# Reading antibody changes against a PemK/MazF toxin

The target is a type II toxin-antitoxin system PemK/MazF family toxin from Betaproteobacteria.

Target sequence: MYEAGSIVLIPFPFSDLSSSKRRPVLMLTTADARNDFIAMPLTSKPQPSPSLALTAGPLPEGGHLPLASWIKTDTAFSLSTTQVIKTLGRISEENRIYCVQQFCRYLRQGR

Starting Fv (H: marks the heavy chain and L: the light, each numbered sequentially; target residues have no prefix): VH: EVQLQQSGPELVKPGASVKISCKASGYTFTEYYMNWVKQSHGKSLEWIGNIDALNGGTSYNQKFKGKATLTVDKSSTTAYMELRSLTSEDSAVYYCTRMGNYPDTLDYWGQGTTLTVSS VL: DIVMTQSHKFMSTSVGDRVSITCKASQDIVHKIAWYQQKPGQSPKLLIYSASNRHTGVPDRFTGSGSGTDFTFTISSVQAEDLAVYYCQQLDKDPLTFGGGTKLEIK

Predicted complex (target, then binder):
């Protein structure tokens, strides 16, 4: 049901003591047989490289992004679909592949 | 179409408790936090706390810990706030308001419930 | 707690005028601010989120700007129905906190 390239809201997993927030993440993969997927975080705070900027508004494969956002393409983690609250929309396959490529490039540099 | 319908005005004596309800409709109740806000004398606004409608997890303004208790009933899509040990300082208008998801803003508000604590 | 300060409790204006209401946060909140309108006898209504974005159905004459600690809410051409109290609110950290409000009046 959840497709790769989807932007979904999750509970804030590393949330500080002072915040009650839902965080957007990009699904790099669809869910596996254990309902796990690989994700990258989004933020509304402008980010330097490595990142991918997304403008607010309609998303290419459906849905709507309410804020200009940056995908942090140096950060990836595993999540379960049971943590997904809602789907906001889906980015293009081209941009999903770009995010994967930027993460791989980052890892190869070893920094 | 999003609507938050609060219970009616309350007139209570000091020391009593009151439970204010907030019936939500027009959206998927469990996808959003419900927040509560106090407005004294139609002026200042104070955030009381919120509750995750999915799992019942709460966060409170320290000023209201021990005063307010937030709960939800998912089957009736209703949020509740109980105020205990009432004093005249608790007399105010109380709002429920939904917190939007990205952005985290208070995007829809109930009509308000006037609480009067009179000796 | 983050203190939100609206320097003017009252502002007087005429229909058709441009009016700006300011709000200062006691610490950097990036763009995590909202603006609400409360007309007499009504609940607050969200107008602007994340400093500069209009909520659904909000007329174009309402705009917001700023980042960091200094924020401005502007009505480009005031209408009779805009007479209300306007509140800013930070959404960066709990407890969420509001400004004291600015009442907009017609002279």
């Amino acid at each position: 049901m959840y497709e790769a390239g989807s932007i979904v809201l999750i509970p804030f997993p590393f949330s500080d003591l002072s915040s009650s927030k839902r965080r957007p993440v990009l699904m790099l993969t669809t869910a596996d047989a254990r309902n796990d997927f690989i994700a990258m975080p989004l933020t509304s705070k402008p980010q330097p490289s490595p990142s991918l900027a997304l403008t607010a508004g309609p998303l290419p494969e459906g849905g709507h992004l309410p804020l200009a956002s940056w995908i942090k393409t140096d950060t990836a983690f595993s999540l379960s679909t049971t943590q997904v609250i809602k789907t906001l929309g889906r980015i293009s396959e081209e941009n999903r592949i770009y995010c994967v490529q930027q993460f791989c490039r980052y890892l190869r540099q070893g920094r | 179409e999003v609507q938050l319908q609060q219970s009616g005005p309350e007139l209570v004596k000091p020391g009593a408790s009151v439970k204010i309800s907030c019936k939500a409709s027009g959206y998927t109740f469990t996808e959003y936090y419900m927040n509560w806000v106090k407005q004294s004398h139609g002026k200042s606004l104070e955030w009381i706390g919120n509750i995750d409608a999915l799992n019942g997890g709460t966060s409170y303004n320290q000023k209201f810990k021990g005063k307010a208790t937030l709960t939800v009933d998912k089957s009736s899509t209703t949020a509740y706030m109980e105020l205990r040990s009432l004093t005249s300082e608790d007399s105010a208008v109380y709002y429920c308001t939904r917190m939007g998801n990205y952005p985290d803003t208070l995007d829809y508000w109930g009509q308000g419930t006037t609480l009067t604590v009179s000796s | 707690d983050i203190v939100m300060t609206q320097s003017h409790k009252f502002m007087s204006t005429s229909v058709g005028d441009r009016v700006s209401i300011t709000c200062k946060a006691s610490q950097d909140i990036v763009h995590k601010i909202a603006w609400y309108q409360q007309k007499p006898g009504q609940s607050p209504k969200l107008l602007i989120y994340s400093a500069s974005n209009r909520h659904t159905g909000v007329p174009d004459r309402f705009t917001g700007s700023g980042s960091g600690t200094d924020f401005t809410f502007t009505i480009s051409s005031v209408q009779a129905e805009d007479l209300a109290v306007y509140y800013c609110q930070q959404l960066d950290k709990d407890p969420l906190t509001f400004g004291g409000g600015t009442k907009l009046e017609i002279k």

All structures and binding effects described here are computer predictions, not laboratory measurements.

## H:S59T + H:N101Y + L:D94L

H:S59 has no stable contact, H:N101 rests on L9 and R22, and L:D94 grazes S18–S20. Do these changes weaken or strengthen binding?

Prediction: They weaken it.

H:T59 hydrogen-bonds to K21, H:Y101 keeps the same partners, and L:L94 reaches L17 and S19. H:Y33 slides from S20 to K21, and H:D104 loses K21. This reshuffling may outweigh the gains.

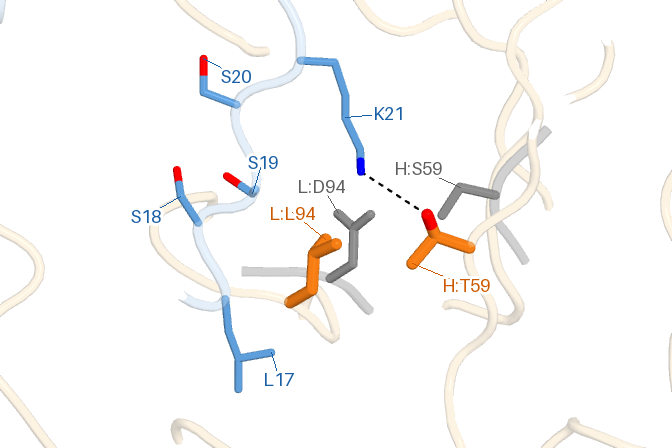
L:D94L and H:S59T beside L17–K21, with old side chains gray, new ones orange and target residues blue. Dashes in these pictures mark polar contacts in a single prediction; the text goes by what most predictions agree on, which may be fewer bonds.

## L:K93I

L:K93, in CDR-L3, makes no lasting target contact. Can I order this variant without worrying about losing binding?

Prediction: Yes, binding should hold steady.

Isoleucine finds no partner either, which probably explains the tie. The parent sequence stays.

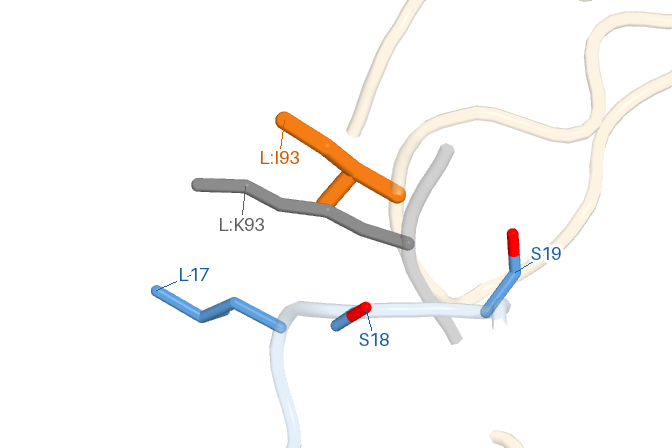
L:K93I near L17, S18 and S19.

## L:L91F

L:L91, also in CDR-L3, only brushes K21. Pick the word for this variant's binding: stronger or weaker?

Prediction: Stronger.

L:F91 hydrogen-bonds to K21 through its backbone, so the ring may help indirectly by settling the loop. This becomes the parent sequence.

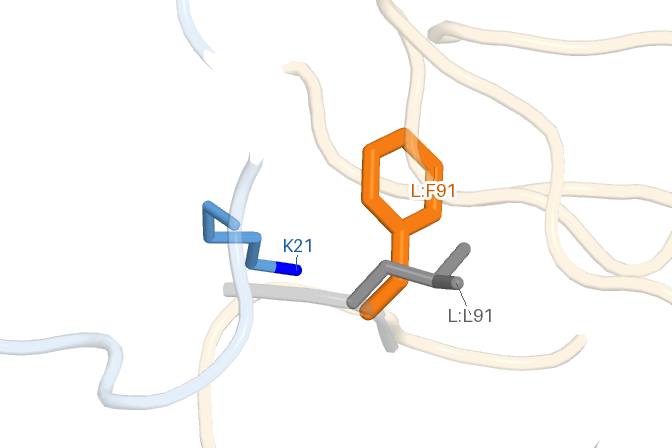
L:L91F beside K21.

## H:N101L + H:Y102W + H:D104Q

In CDR-H3, H:N101 touches L9 and R22, and H:D104 touches K21. H:Y102 lies against P24, P66 and L67 and hydrogen-bonds to S44 and S69. How does this variant stack up against the parent sequence on binding?

Prediction: Ahead of it.

H:L101 meets L9 and K86, while H:W102 covers L9, P24, P66 and L67. H:Q104 hydrogen-bonds to the backbone of S19, K21 and R22. Nonpolar packing and glutamine's longer, hydrogen-donating side chain plausibly outweigh the loss of the tyrosine's bonds and the H:D52–R22 salt bridge. All three changes carry forward.

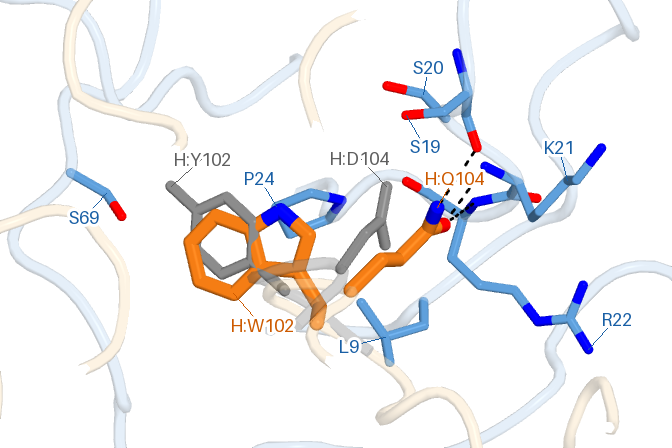
H:Y102W and H:D104Q among L9, S19–R22, P24 and S69.

## H:Y33F + L:F91Y + L:K93G

H:Y33 leans on K21 and R22, the L:F91 backbone now bonds to S19, and L:K93 touches L17. Does this trio weaken or strengthen binding?

Prediction: It weakens binding.

H:F33 shifts from K21 to S20, L:Y91 loses the S19 bond, and L:G93 touches nothing consistently. A new L:D94–K21 salt bridge apparently cannot compensate for the looser hold on this loop.

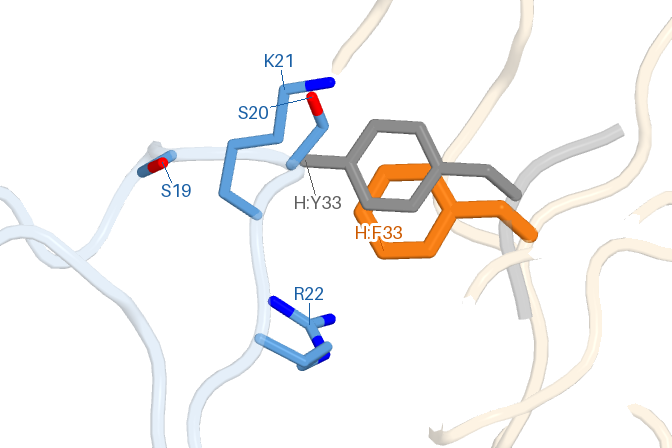
H:Y33F against S19–R22.

## H:E31I + L:N53Y + L:K93L

H:E31 forms a salt bridge with K86 and bonds to R22 through its backbone. L:N53, in CDR-L2, skims P66 and L67, and L:K93 touches L17. Can I order this variant without risking binding?

Prediction: Yes, binding should improve.

H:I31 keeps the R22 bond and trades the salt bridge for packing against I85. L:Y53 covers A56 and L67 and bonds to the A68 backbone, while L:L93 meets S18. Broader nonpolar contact probably helps, and all three join the parent sequence.

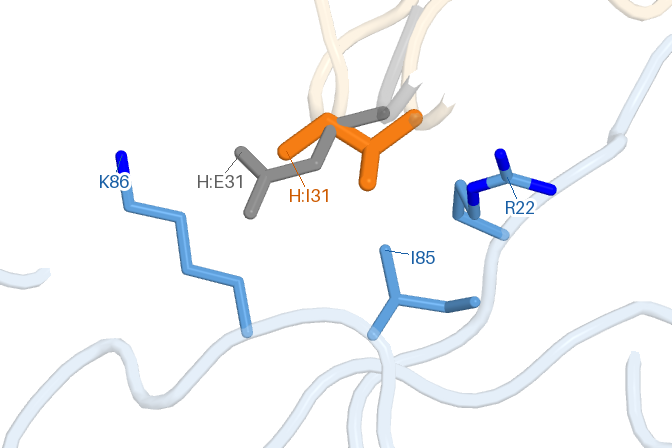
H:E31I beside R22, I85 and K86.

## H:L101E + L:Y49F + L:L96F

H:L101 sits against L9 and K86, framework residue L:Y49 bonds to the P66 backbone, and L:L96 hardly reaches S19. Is binding stronger or weaker?

Prediction: Much weaker.

No reliable bound arrangement emerges, so contacts cannot explain the drop. Placing a charge beside L9 and removing the L:Y49 hydroxyl are both plausible costs.

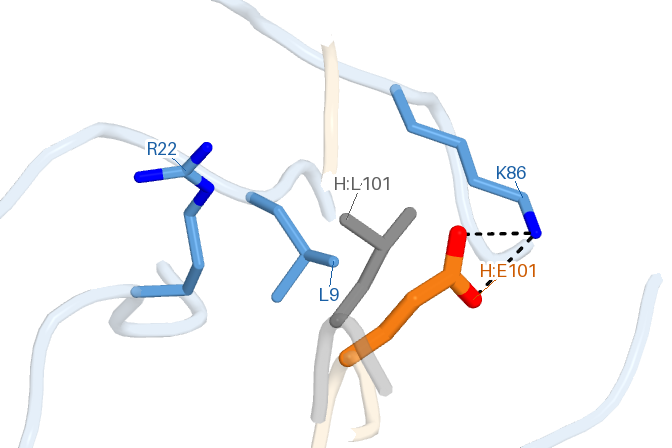
H:L101E near L9, R22 and K86.

## L:Y53P

L:Y53 spans A56, L67 and the A68 backbone. How does proline compare with the parent sequence on binding?

Prediction: It falls behind.

L:P53 retains only L67, and H:W102 loses a contact with L88. This lone change suggests that tyrosine's reach and hydroxyl matter here.

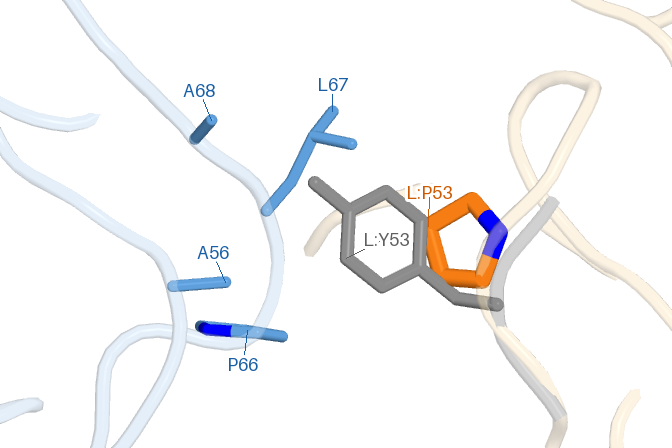
L:Y53P beside A56 and P66–A68.

## H:Y32M + H:L101I + L:D94E

H:Y32 grazes R22 and K86, H:L101 contacts L9 and K86, and L:D94 rests on S19. Do these changes weaken or strengthen binding?

Prediction: They weaken it sharply.

H:M32 has no stable partner, H:I101 keeps only L9, and H:W102 moves from L9 and L88 toward T43 and S44. Salt bridges form from L:E94 to K21 and from H:D52 to R22, but seemingly cannot offset the disturbed packing.

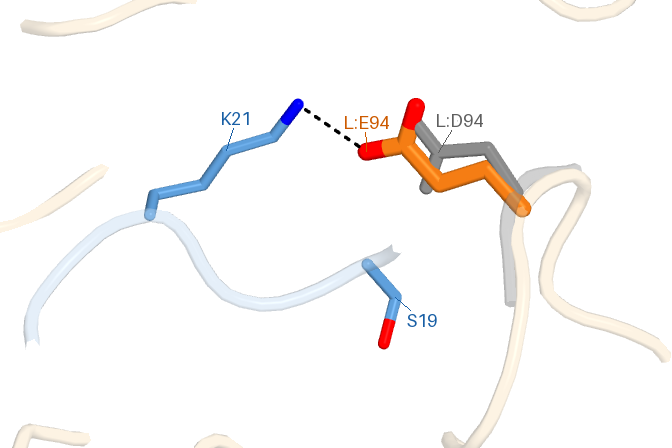
L:D94E near S19 and K21.

## H:Q104R + L:V30I + L:D94V

H:Q104 grips the backbone of the S19–R22 stretch, L:V30 touches K45, and L:D94 touches S19. Can I order this variant without losing binding?

Prediction: No, binding likely drops steeply.

The complex is too uncertain to read. Arginine may be too bulky and too positive beside K21 and R22, though the other changes could contribute.

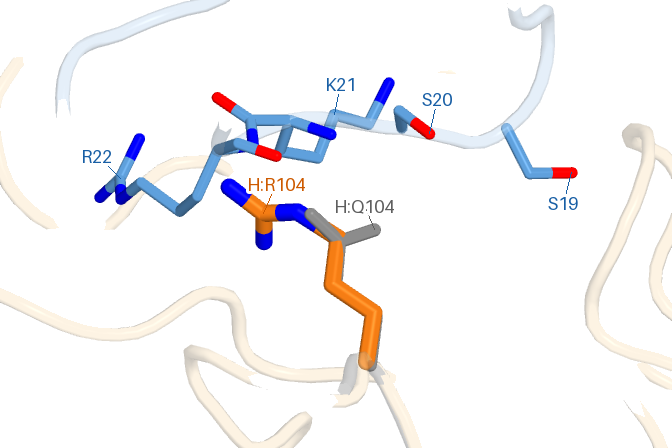
H:Q104R near S19–R22, with the variant superimposed on the earlier design's pose.

## L:Y49F + L:Y53H + L:L93N

L:Y49 and L:Y53 bond to the backbone at P66 and A68 respectively, and L:L93 lies against S18. Which word fits this variant's binding: stronger or weaker?

Prediction: Weaker, by a wide margin.

L:F49 scarcely reaches P66, L:H53 keeps only L67, and L:N93 just brushes K21. H:I31 also loses R22 and I85. Removing both tyrosine hydroxyls probably loosens the hold on P66–A68.

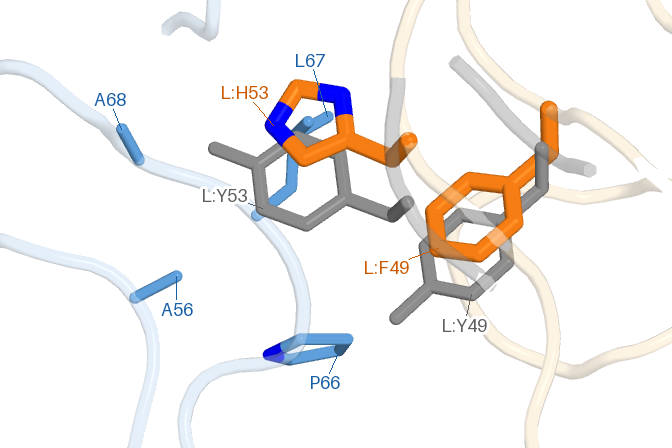
L:Y53H and L:Y49F beside A56 and P66–A68.

## L:F91D

L:F91 now makes only glancing contact with S19. Where does this variant stand against the parent sequence on binding?

Prediction: Behind it.

L:D91 merely grazes K21, while H:Y33 loses K21 and H:Q104 loses S19 and S20. Phenylalanine therefore seems to support neighboring binder residues in a way a small charged side chain cannot.

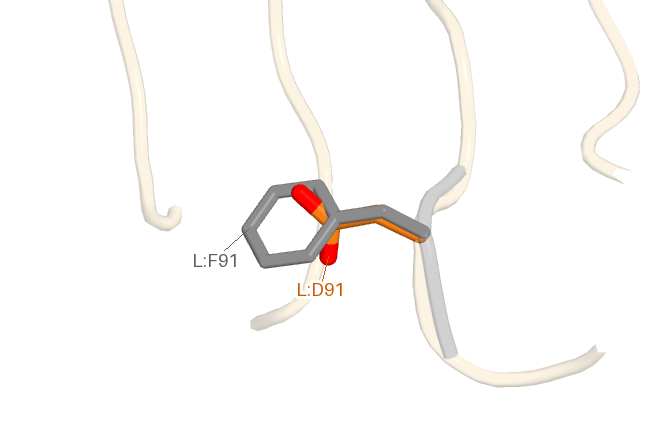
L:F91D, with no target residue close enough to draw.

## H:W102Y + H:Q104D + L:Y53N

These changes restore starting residues. H:W102 covers L9, P24, P66, L67 and L88, H:Q104 holds S19–R22, and L:Y53 spans A56, L67 and A68. Does reverting weaken or strengthen binding?

Prediction: It weakens binding greatly.

H:Y102 misses L88, H:D104 loses the S19 and R22 bonds, and L:N53 only skims P66 and L67. The larger residues appear valuable as a group, though their shares cannot be separated.

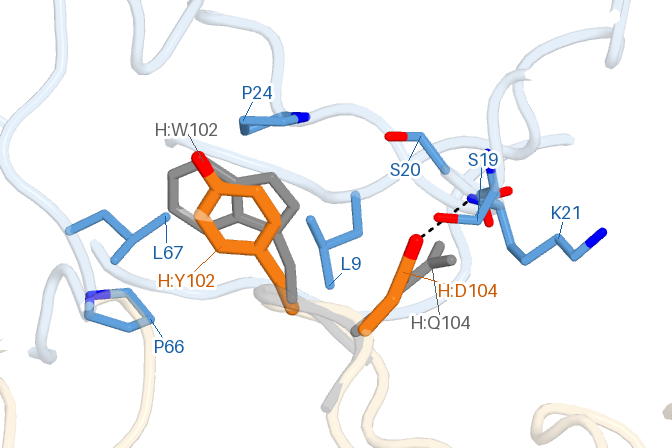
H:W102Y and H:Q104D among L9, S19–K21, P24, P66 and L67.

## H:Y32F + L:Y49R + L:L96F

H:Y32 lightly touches R22 and K86, L:Y49 holds P66, and L:L96 grazes S19. Is this variant safe to order as far as binding goes?

Prediction: No, expect a large drop.

No dependable binding geometry is found. Every variant replacing L:Y49 fares badly, but never with that change alone, and L:L96F also appears in another unresolved complex.

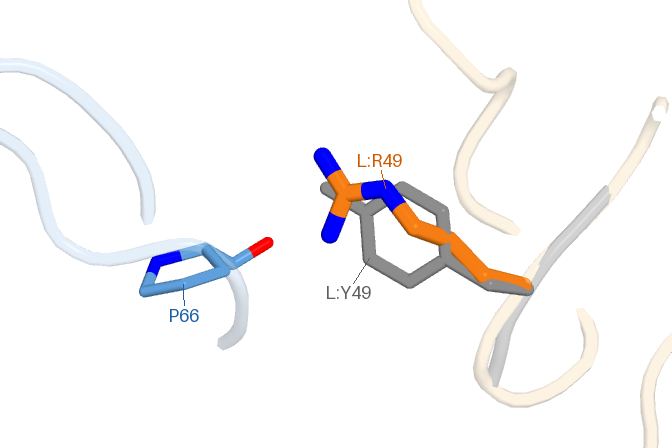
L:Y49R near P66, with the variant overlaid on the earlier design's pose.

## H:Y33W

H:Y33, in CDR-H1, rests against K21. Is binding with tryptophan stronger or weaker?

Prediction: Weaker.

H:W33 moves to S20, H:Q104 swaps its S19 backbone bond for one to S20, and H:W102 loses L88. Phenylalanine shifts similarly, so tyrosine's particular shape and hydroxyl may keep this region aligned.

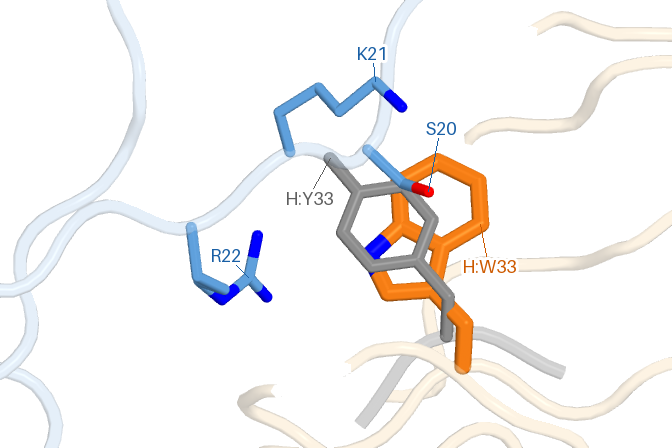
H:Y33W beside S20, K21 and R22.

## The final design

The best design carries H:E31I + H:N101L + H:Y102W + H:D104Q + L:N53Y + L:L91F + L:K93L. Its interface is confidently modelled, and it is predicted to bind far better than the starting Fv.

Final sequence: VH: EVQLQQSGPELVKPGASVKISCKASGYTFTIYYMNWVKQSHGKSLEWIGNIDALNGGTSYNQKFKGKATLTVDKSSTTAYMELRSLTSEDSAVYYCTRMGLWPQTLDYWGQGTTLTVSS VL: DIVMTQSHKFMSTSVGDRVSITCKASQDIVHKIAWYQQKPGQSPKLLIYSASYRHTGVPDRFTGSGSGTDFTFTISSVQAEDLAVYYCQQFDLDPLTFGGGTKLEIK

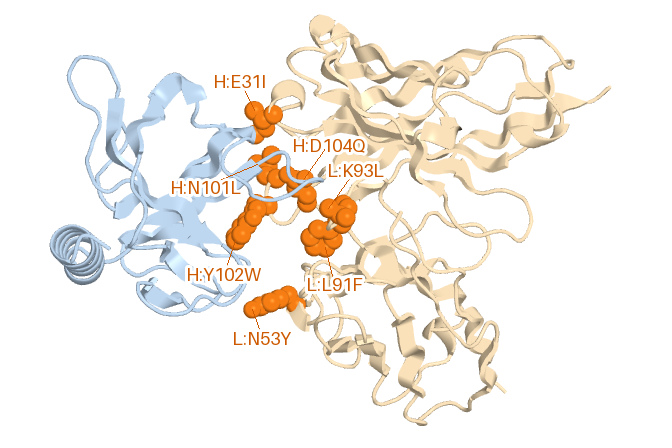
The final complex, with the target pale blue, the binder pale orange and changed side chains as orange spheres.

## What this target wants

The predictions favor nonpolar coverage of L9, P24, P66, L67 and L88, supplied by H:W102 with H:L101 and H:P103 alongside, while H:I31 covers I85. They also favor hydrogen bonds to the target's backbone: neutral H:Q104 along S19–R22, and the tyrosines L:Y49 and L:Y53 at P66 and A68. H:Y33 suits K21, and L:F91 appears to support the interface from behind. Single changes back the choices at H:33, L:53 and L:91; the other preferences are inferred from combinations and contacts.

The predictions disfavor shortening L:Y53, putting aspartate at L:91 or enlarging H:Y33. Less certainly, they argue against replacing L:Y49 or placing charges at H:101 and H:104. Although K21, R22 and K86 invite salt bridges, the modelled gains come with better packing and backbone hydrogen bonds, even where a salt bridge is lost.